# Reading an antibody interface on a Bacillus PqqD family protein

The binder, an antibody Fv, covered a surface of strands and loops on its target, a PqqD family protein from Bacillus. This surface mixed nonpolar side chains with polar and charged ones.

Target sequence: MTKYIRNPFVNSRVINNKFYISNHKQGYELNEVSKEIWVLLKNPTSINDITHYIIEEFDGDKDEISKDIEDFIIQLHSKELVDKV

Starting Fv: VH: EVQLQESGPSLVKPSQTLSLTCSVTGDLVTGESMSWIRKFPGNKLEYMGYIDAFGDTSYHPSLKSRISITRDTSKNQHYLQLSSVTTEDTATYYCANLPSAYWGEGTLVTVSA VL: DIVLTQSPATLSVTPGDSVSLSCRASQSVNYNLHWYQQKSHESPRLLIKYIKVLESGIPSRFSGSGSGTDFTLSINSVETEDFGMYFCQQAESPTFTFGGGTKLEIK

Modelled complex:
């Protein structure tokens, strides 16, 4: 099963009460849910495991949450913020 | 597409400050992170520290009192300063963007009286 | 500091041999264990990231394995271009460290 881990060179920062992460080119703002996903990715984590954790911790449509998480992880990977392991 | 080039003096006297420049060309321009690594005689590598895209630095604890890593985004340059050098600081110095696996060619700095 | 101990210090082989290089960490480095090659008069080159993920453009004869504190770089059927220094590097601690290196040389 494919797992993802955050790039160890990506730092985070709070600017004007907003949470940001950056790759070697630019910064990206994370919302509350995205920030929780970022914390999970300190260790190799599958999309399925991320989805189960987020569904348990946050209210909302489970199908919509699952799709949003998959899209978010794909975006992080395309921006070199996480790697596949 | 990215080139990193170290420059600076090849000879520095003990107690002086070693100052090196890393010039960046290509896709890694504004806001880039950069690491500094040195290779001692005997092929030992030491990670000296880095500056991240936000401008925050992290330094090896053994160097923390003597090292400064800075940058000038308008010139696409990063800088390493190492104060109070001794002959133990003789090494080849590299700048590197480790996530993208780009390394400079390295520059040998000899610290000698 | 996390100390990375590489063994052997020197490994003499004939092209076509298969070899394994060891890296042992003084404490867990989780998945943040990476391998570099450095040939004479060249800068280090990333071979393997996150224990076993080949960097783009690296030949498939290279592979990585291990977990926690014990890691191995394997080269299946060494080619003449593979001779040089090999370093492991950890990025688990904010103070990144390199191993002492293994020199792969022709027998």
């Amino acid at each position: 099963m494919t797992k993802y881990i955050r790039n160890p060179f990506v730092n985070s920062r709070v600017i004007n009460n907003k949470f940001y992460i950056s790759n070697h080119k630019q910064g990206y703002e994370l919302n509350e849910v995205s920030k929780e996903i970022w914390v999970l990715l300190k260790n190799p984590t599958s999309i399925n495991d991320i989805t189960h954790y987020i569904i348990e911790e946050f209210d909302g449509d489970k199908d919509e949450i699952s799709k949003d998480i998959e899209d978010f992880i794909i975006q992080l990977h395309s921006k070199e913020l996480v790697d596949k392991v | 597409e990215v080139q990193l080039q170290e420059s600076g003096p090849s000879l520095v006297k003990p107690s002086q400050t070693l100052s090196l420049t890393c010039s960046v060309t290509g896709d890694l321009v504004t806001g880039e992170s950069m690491s500094w690594i040195r290779k001692f005689p005997g092929n030992k590598l030491e990670y000296m520290g880095y500056i991240d895209a936000f401008g925050d630095t992290s330094y090896h604890p053994s160097l923390k009192s003597r090292i400064s890593i800075t940058r000038d985004t308008s010139k696409n340059q990063h800088y390493l300063q190492l104060s109070s050098v001794t002959t133990e600081d003789t090494a080849t110095y590299y700048c590197a963007n480790l996530p993208s696996a780009y390394w400079g060619e390295g520059t040998l700095v000899t610290v000698s009286a | 500091d996390i100390v990375l101990t590489q063994s052997p210090a020197t490994l003499s082989v004939t092209p076509g041999d298969s070899v394994s290089l060891s890296c042992r960490a003084s404490q867990s480095v989780n998945y943040n264990l990476h391998w570099y090659q450095q040939k004479s008069h060249e800068s280090p080159r990333l071979l393997i990231k996150y224990i076993k993920v080949l960097e783009s453009g690296i030949p498939s004869r290279f592979s990585g394995s291990g977990s926690g504190t014990d890691f191995t770089l394997s080269i299946n059927s060494v080619e003449t271009e593979d001779f040089g220094m090999y370093f492991c590097q950890q990025a688990e601690s904010p103070t990144f460290t390199f191993g002492g290196g293994t020199k792969l040389e022709i027998k």

Every structure, and every verdict on whether binding rose, fell or held, came from computation rather than measurement. HC and LC mark the binder's heavy and light chains, numbered sequentially rather than by an antibody scheme; all other residues are the target's. Each step altered the best design so far, called the incumbent.

## Step 1: LC N32I and LC Y50H

LC Asn32 grazed target Pro8. LC Tyr50, in CDR-L2, lay against Ile5, Pro8, Asp83 and Val85 and hydrogen-bonded to Asp83. With both replaced, binding was expected to decrease relative to the incumbent. No reliable pose emerged. Histidine may have suited this largely nonpolar patch poorly, but isoleucine could equally have been responsible.

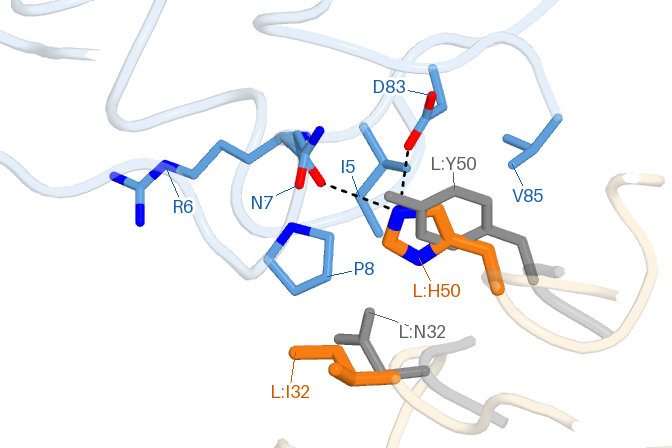
LC Y50H and LC N32I near target Ile5, Pro8, Asp83 and Val85, with old side chains gray, new ones orange and target residues blue. Here and below, any dashes link polar atoms that lie close in one sampled model; only those that persist from model to model count as bonds in the text.

## Step 2: HC T30D, HC D52W and LC Y50F

HC Thr30 brushed target Lys25, HC Asp52 hydrogen-bonded to Asn11, and LC Tyr50 offered its hydroxyl to Asp83. Per the model, these changes probably did not alter affinity, and the incumbent stayed. HC Asp30 remained peripheral, and HC Trp52 met Phe9 and Asn11 while HC Asp56 took over bonding to Asn11. LC Phe50 kept the packing without the hydrogen bond, suggesting that the hydroxyl was dispensable.

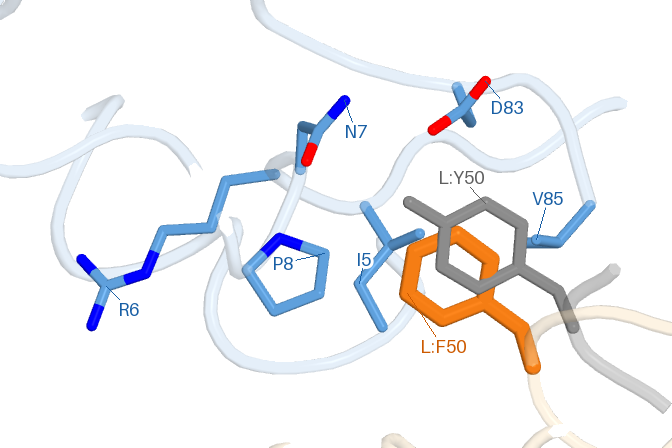
LC Y50F beside target Ile5, Pro8, Asp83 and Val85.

## Step 3: HC F54Y, LC N32T and LC F96Y

HC Phe54, in CDR-H2, nestled among target Ser12, Arg13, Ile15, Tyr20, Ile21 and Ser22, with a backbone hydrogen bond to Arg13. LC Asn32 skimmed Pro8, and LC Phe96 rested against Phe9. The variant was a worse predicted binder than the incumbent and could not be placed with confidence. Either added ring hydroxyl might have been buried without a partner, though the threonine could not be excluded.

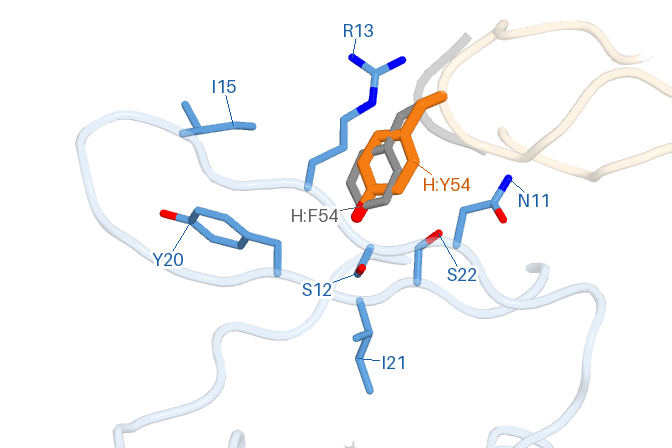
HC F54Y among target Ser12, Arg13, Ile15, Tyr20, Ile21 and Ser22.

## Step 4: LC Y50L and LC F96W

LC Tyr50 spanned the patch around target Ile5, and LC Phe96, in CDR-L3, touched Phe9. Against the incumbent, the computed outcome was flat, and neither change was kept. LC Leu50 retained Ile5, Pro8 and Asp83 but lost Val85 and the hydrogen bond, while LC Trp96 still met Phe9. Both sites apparently accepted another hydrophobic shape.

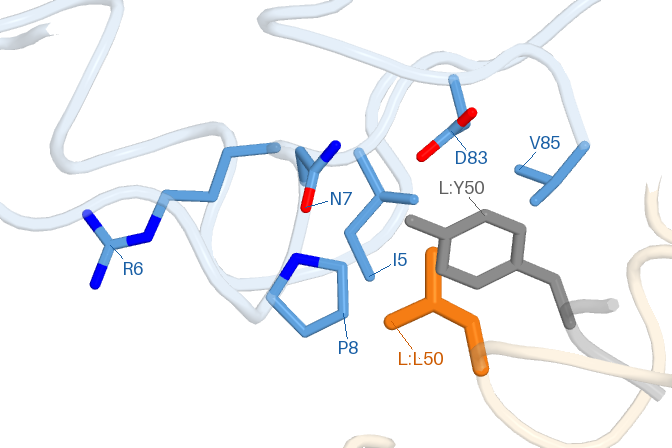
LC Y50L beside target Ile5, Pro8, Asp83 and Val85.

## Step 5: HC E32D and HC L98V

HC Glu32 lay at the fringe of target His24, and HC Leu98, in CDR-H3, leaned on Phe9. Once both were shortened, binding was expected to fall below the incumbent's. The pose was too uncertain to read. Valine may have fallen short of Phe9, but the two changes were not separated.

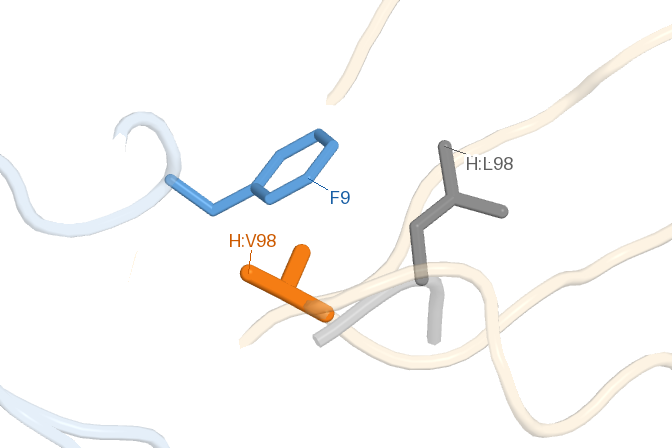
HC L98V next to target Phe9.

## Step 6: HC L28F and HC F54T

HC Leu28 had no lasting contact with the target, whereas HC Phe54 filled the site between Arg13 and Tyr20. The model indicated that the pair probably lowered affinity. No dependable structure resulted. A small threonine would plausibly leave that site underfilled, although the larger HC Phe28 might also have disturbed CDR-H1.

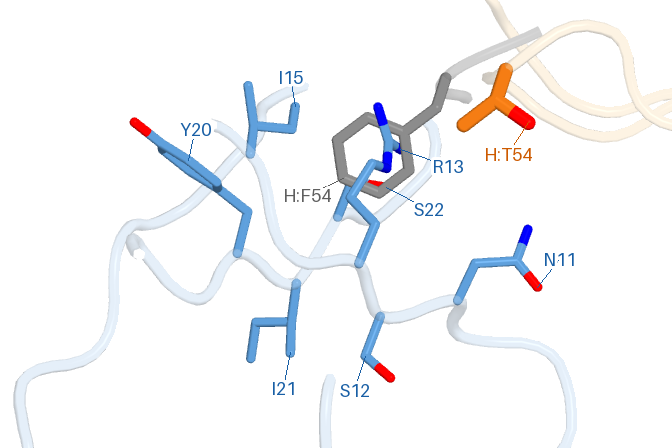
HC F54T near target Arg13, Ile15 and Tyr20.

## Step 7: HC P99Y and LC N32M

HC Pro99 touched target Phe9, and LC Asn32 just reached Pro8. The variant was predicted to be about as good a binder as the incumbent, which stayed. HC Tyr99 reached Asn7, Phe9, Val10, Asn23, His24 and Glu80, hydrogen-bonding to the Glu80 backbone. LC Met32 met Ile5 and Pro8, and HC Tyr50 bonded to Asn11. These added contacts did not explain the level result.

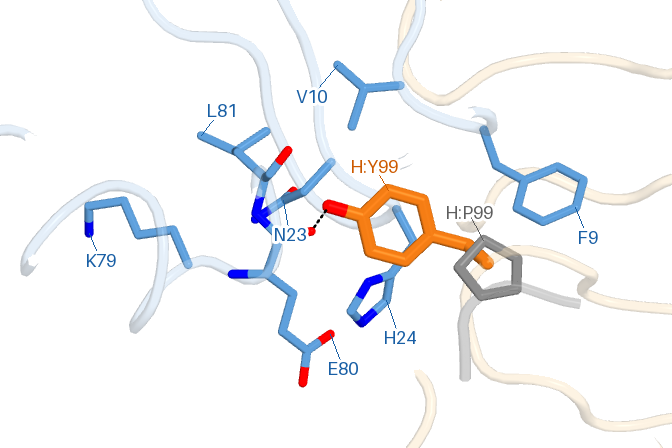
HC P99Y among target Phe9, Val10, Asn23, His24 and Glu80.

## Step 8: HC F54N, HC S100Y and LC A91F

HC Phe54 occupied the site beside target Tyr20, HC Ser100 brushed His24 and Glu80, and LC Ala91 sat against Pro8. The computed outcome was strongly negative for binding, and no trustworthy pose was found. Losing one well-packed ring while adding two elsewhere may have combined a cavity with crowding.

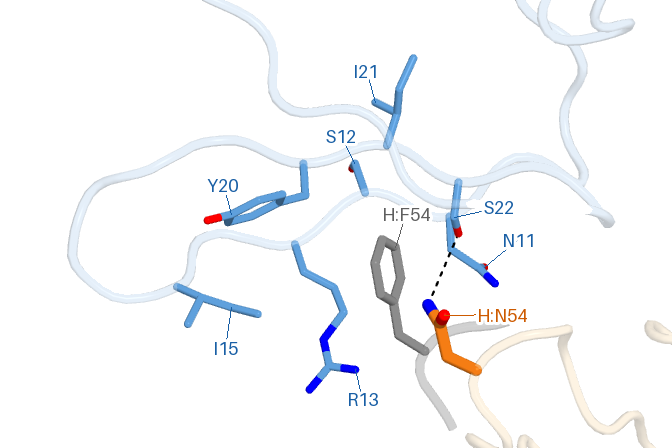
HC F54N near target Arg13, Ile15 and Tyr20.

## Step 9: HC G31A, HC S33F and LC Y50A

HC Gly31 and HC Ser33 both grazed target His24, and LC Tyr50 covered the patch from Ile5 to Val85. With these changes, binding was expected to stay level, so the incumbent remained. HC Ala31 lost contact, HC Phe33 skimmed Phe9 and Asn11, and LC Ala50 only brushed Ile5. LC Asn30 lost its hydrogen bond to Asn43. New packing may have compensated: LC Lys52 against Val85, LC Tyr31 against Asn43, and HC Pro99 against His24.

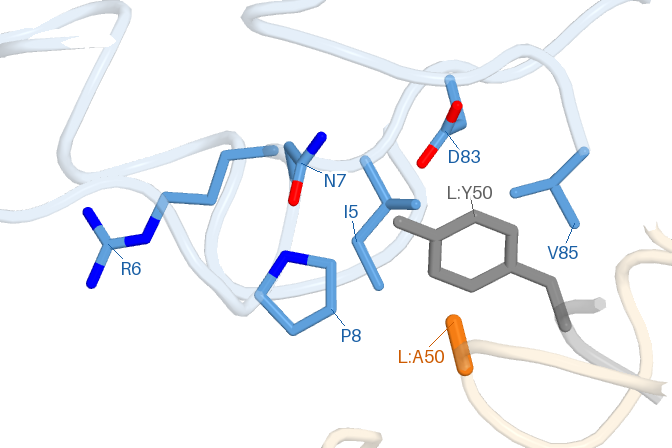
LC Y50A beside target Ile5, Pro8, Asp83 and Val85.

## Step 10: HC G31E and HC N97L

HC Gly31 and HC Asn97 each made glancing contact with target His24. Per the model, replacing them probably left affinity unchanged, and neither change was carried forward. HC Glu31 stayed marginal and HC Leu97 made no steady contact, although HC Glu32 gained a backbone-to-backbone hydrogen bond with His24. Both positions seemed too peripheral to matter much.

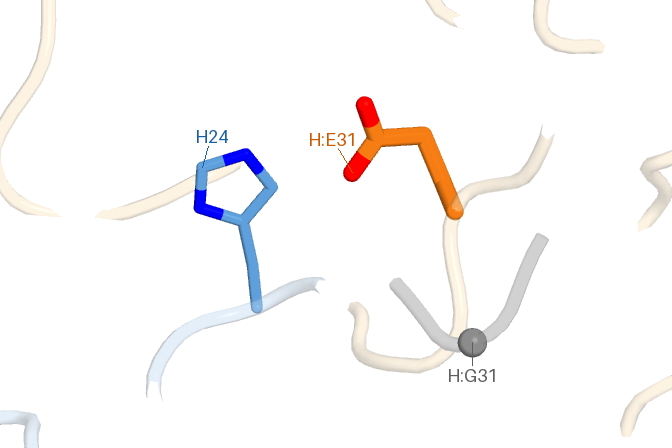
HC G31E near target His24, with the old binder laid onto the new pose.

## Step 11: HC L98Q and LC A91L

HC Leu98 contacted target Phe9, and LC Ala91 contacted Pro8. The variant was a far better predicted binder and became the incumbent. HC Gln98 still lay against Phe9, LC Leu91 now spanned Pro8 and Phe9, and HC Tyr50 also closed on Phe9. Leucine probably filled space that alanine had left open, without the rigid bulk of the phenylalanine in step 8. The glutamine's share of the gain remained unknown.

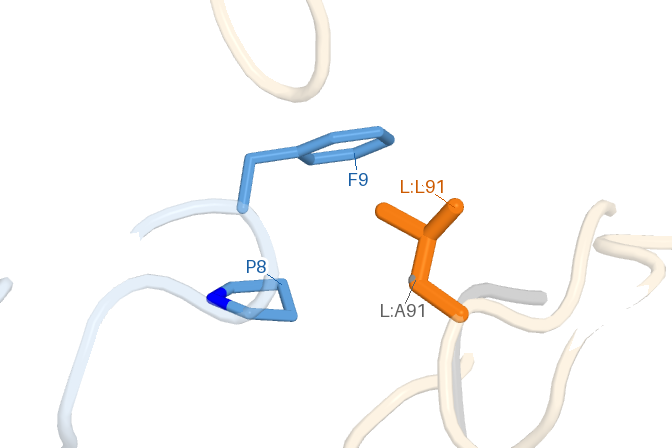
LC A91L against target Pro8 and Phe9.

## Step 12: LC Y31D, LC Y50K and LC L91P

LC Tyr31 rested on target Ile5 and Pro44, LC Tyr50 on the patch around Val85, and LC Leu91 on Pro8 and Phe9. Against the new incumbent, the computed outcome was sharply negative. The complex could not be modelled confidently. Two charges had been introduced at largely nonpolar surfaces, and proline may have distorted CDR-L3; any of these could have contributed.

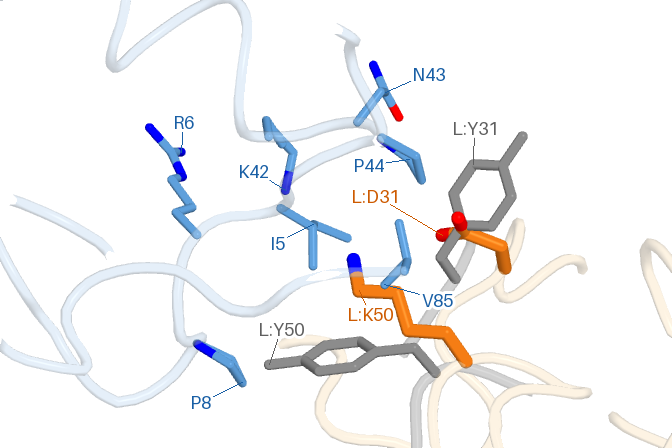
LC Y50K and LC Y31D near target Ile5, Pro8, Pro44 and Val85, with the variant laid onto the earlier design's pose.

## Step 13: HC E32Y, HC S100K and LC N30G

In the incumbent, HC Glu32 lay against target His24, HC Ser100 had no stable contact, and LC Asn30 hydrogen-bonded to Asn43. With all three changes, binding was expected to increase, and the variant became the incumbent. HC Tyr32 kept the His24 contact, HC Lys100 formed a salt bridge with Glu80, and LC Gly30 gave up Asn43. The charge pair and an aromatic ring beside histidine were both plausible sources of the gain.

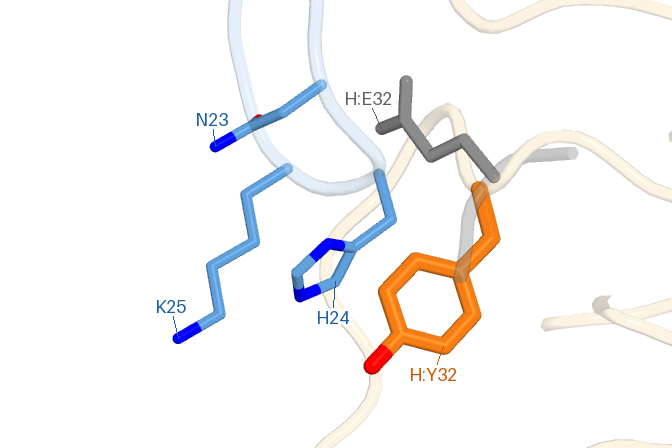
HC E32Y beside target Asn23, His24 and Lys25.

## Step 14: HC D52N and HC A53V

HC Asp52 hydrogen-bonded to target Asn11, and HC Ala53 skimmed Ser22 and Asn23. The model suggested that these changes lowered affinity, so both were dropped. HC Asn52 touched Asn11 without the bond, HC Val53 pressed on Ser22, and HC Phe54 lost Ser12. Valine may have nudged the neighbouring ring out of place. The missing bond was a less certain cause, since its loss had been tolerated in step 2.

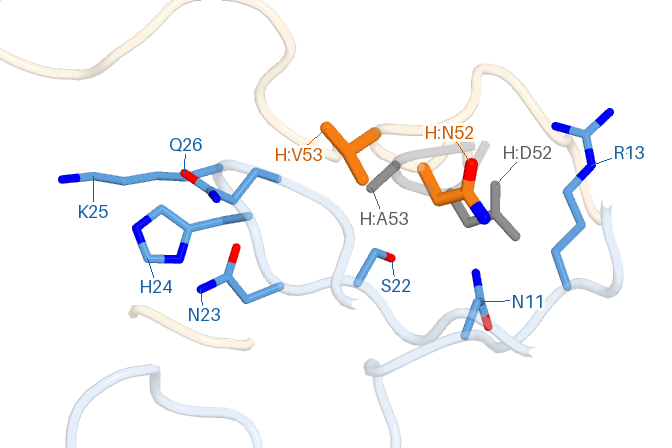
HC A53V and HC D52N near target Asn11, Arg13, Ser22 and Asn23.

## Step 15: HC G31N, HC P99G and LC K52S

HC Gly31 grazed target His24, HC Pro99 lay against Phe9, and LC Lys52 made no steady contact. The variant was predicted to bind about as well as the incumbent, which was retained. HC Asn31 and LC Ser52 added no contacts, and HC Gly99 only brushed Asn7 and Phe9. HC Asp52 lost its bond to Asn11 while HC Phe54 gained contact there. Proline was apparently not essential at HC 99.

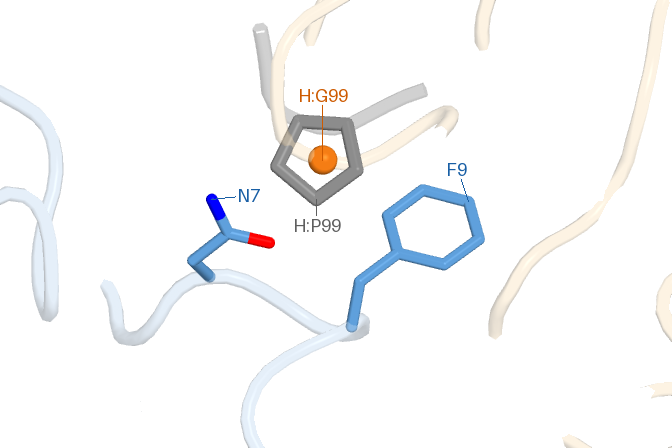
HC P99G near target Asn7 and Phe9.

## What the target asked of a binder

The best design was that of step 13, carrying HC E32Y, HC L98Q, HC S100K, LC N30G and LC A91L. Its predicted binding far exceeded the starting design's, and its interface was modelled with moderate confidence.

Final Fv: VH: EVQLQESGPSLVKPSQTLSLTCSVTGDLVTGYSMSWIRKFPGNKLEYMGYIDAFGDTSYHPSLKSRISITRDTSKNQHYLQLSSVTTEDTATYYCANQPKAYWGEGTLVTVSA VL: DIVLTQSPATLSVTPGDSVSLSCRASQSVGYNLHWYQQKSHESPRLLIKYIKVLESGIPSRFSGSGSGTDFTLSINSVETEDFGMYFCQQLESPTFTFGGGTKLEIK

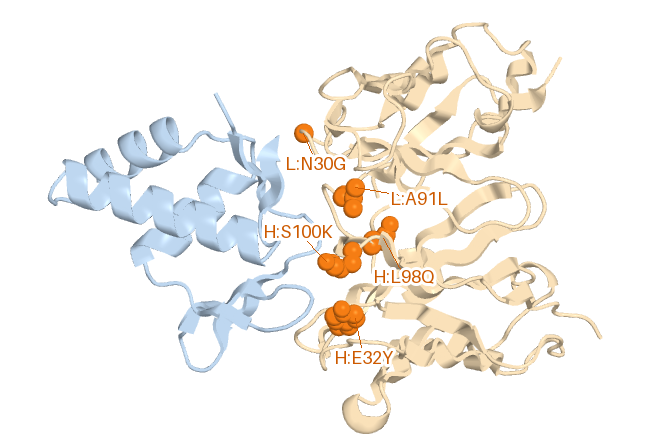
The final complex, with the target pale blue, the binder pale orange and side chains that differ from the start shown as orange spheres.

The predictions favored enclosing target Pro8 and Phe9, with leucine at LC 91, glutamine at HC 98 and an aromatic ring at LC 96. They also favored phenylalanine at HC 54, between Arg13 and Tyr20: every variant replacing it fared worse, though always alongside other changes. Around these centres, the best model placed HC Lys100 against Glu80, HC Tyr32 against His24, LC Tyr31 against Pro44, HC Asp56 in a salt bridge with Arg13, and HC Tyr50 and HC Asp52 in hydrogen bonds with Asn11.

HC 31 and HC 99 were permissive, and LC 50 tolerated phenylalanine, leucine and alanine. With the caution that no change was tested alone, the predictions argued against histidine or lysine at LC 50, aspartate at LC 31, phenylalanine or proline at LC 91, and β-branched residues at HC 53, HC 98 or LC 32.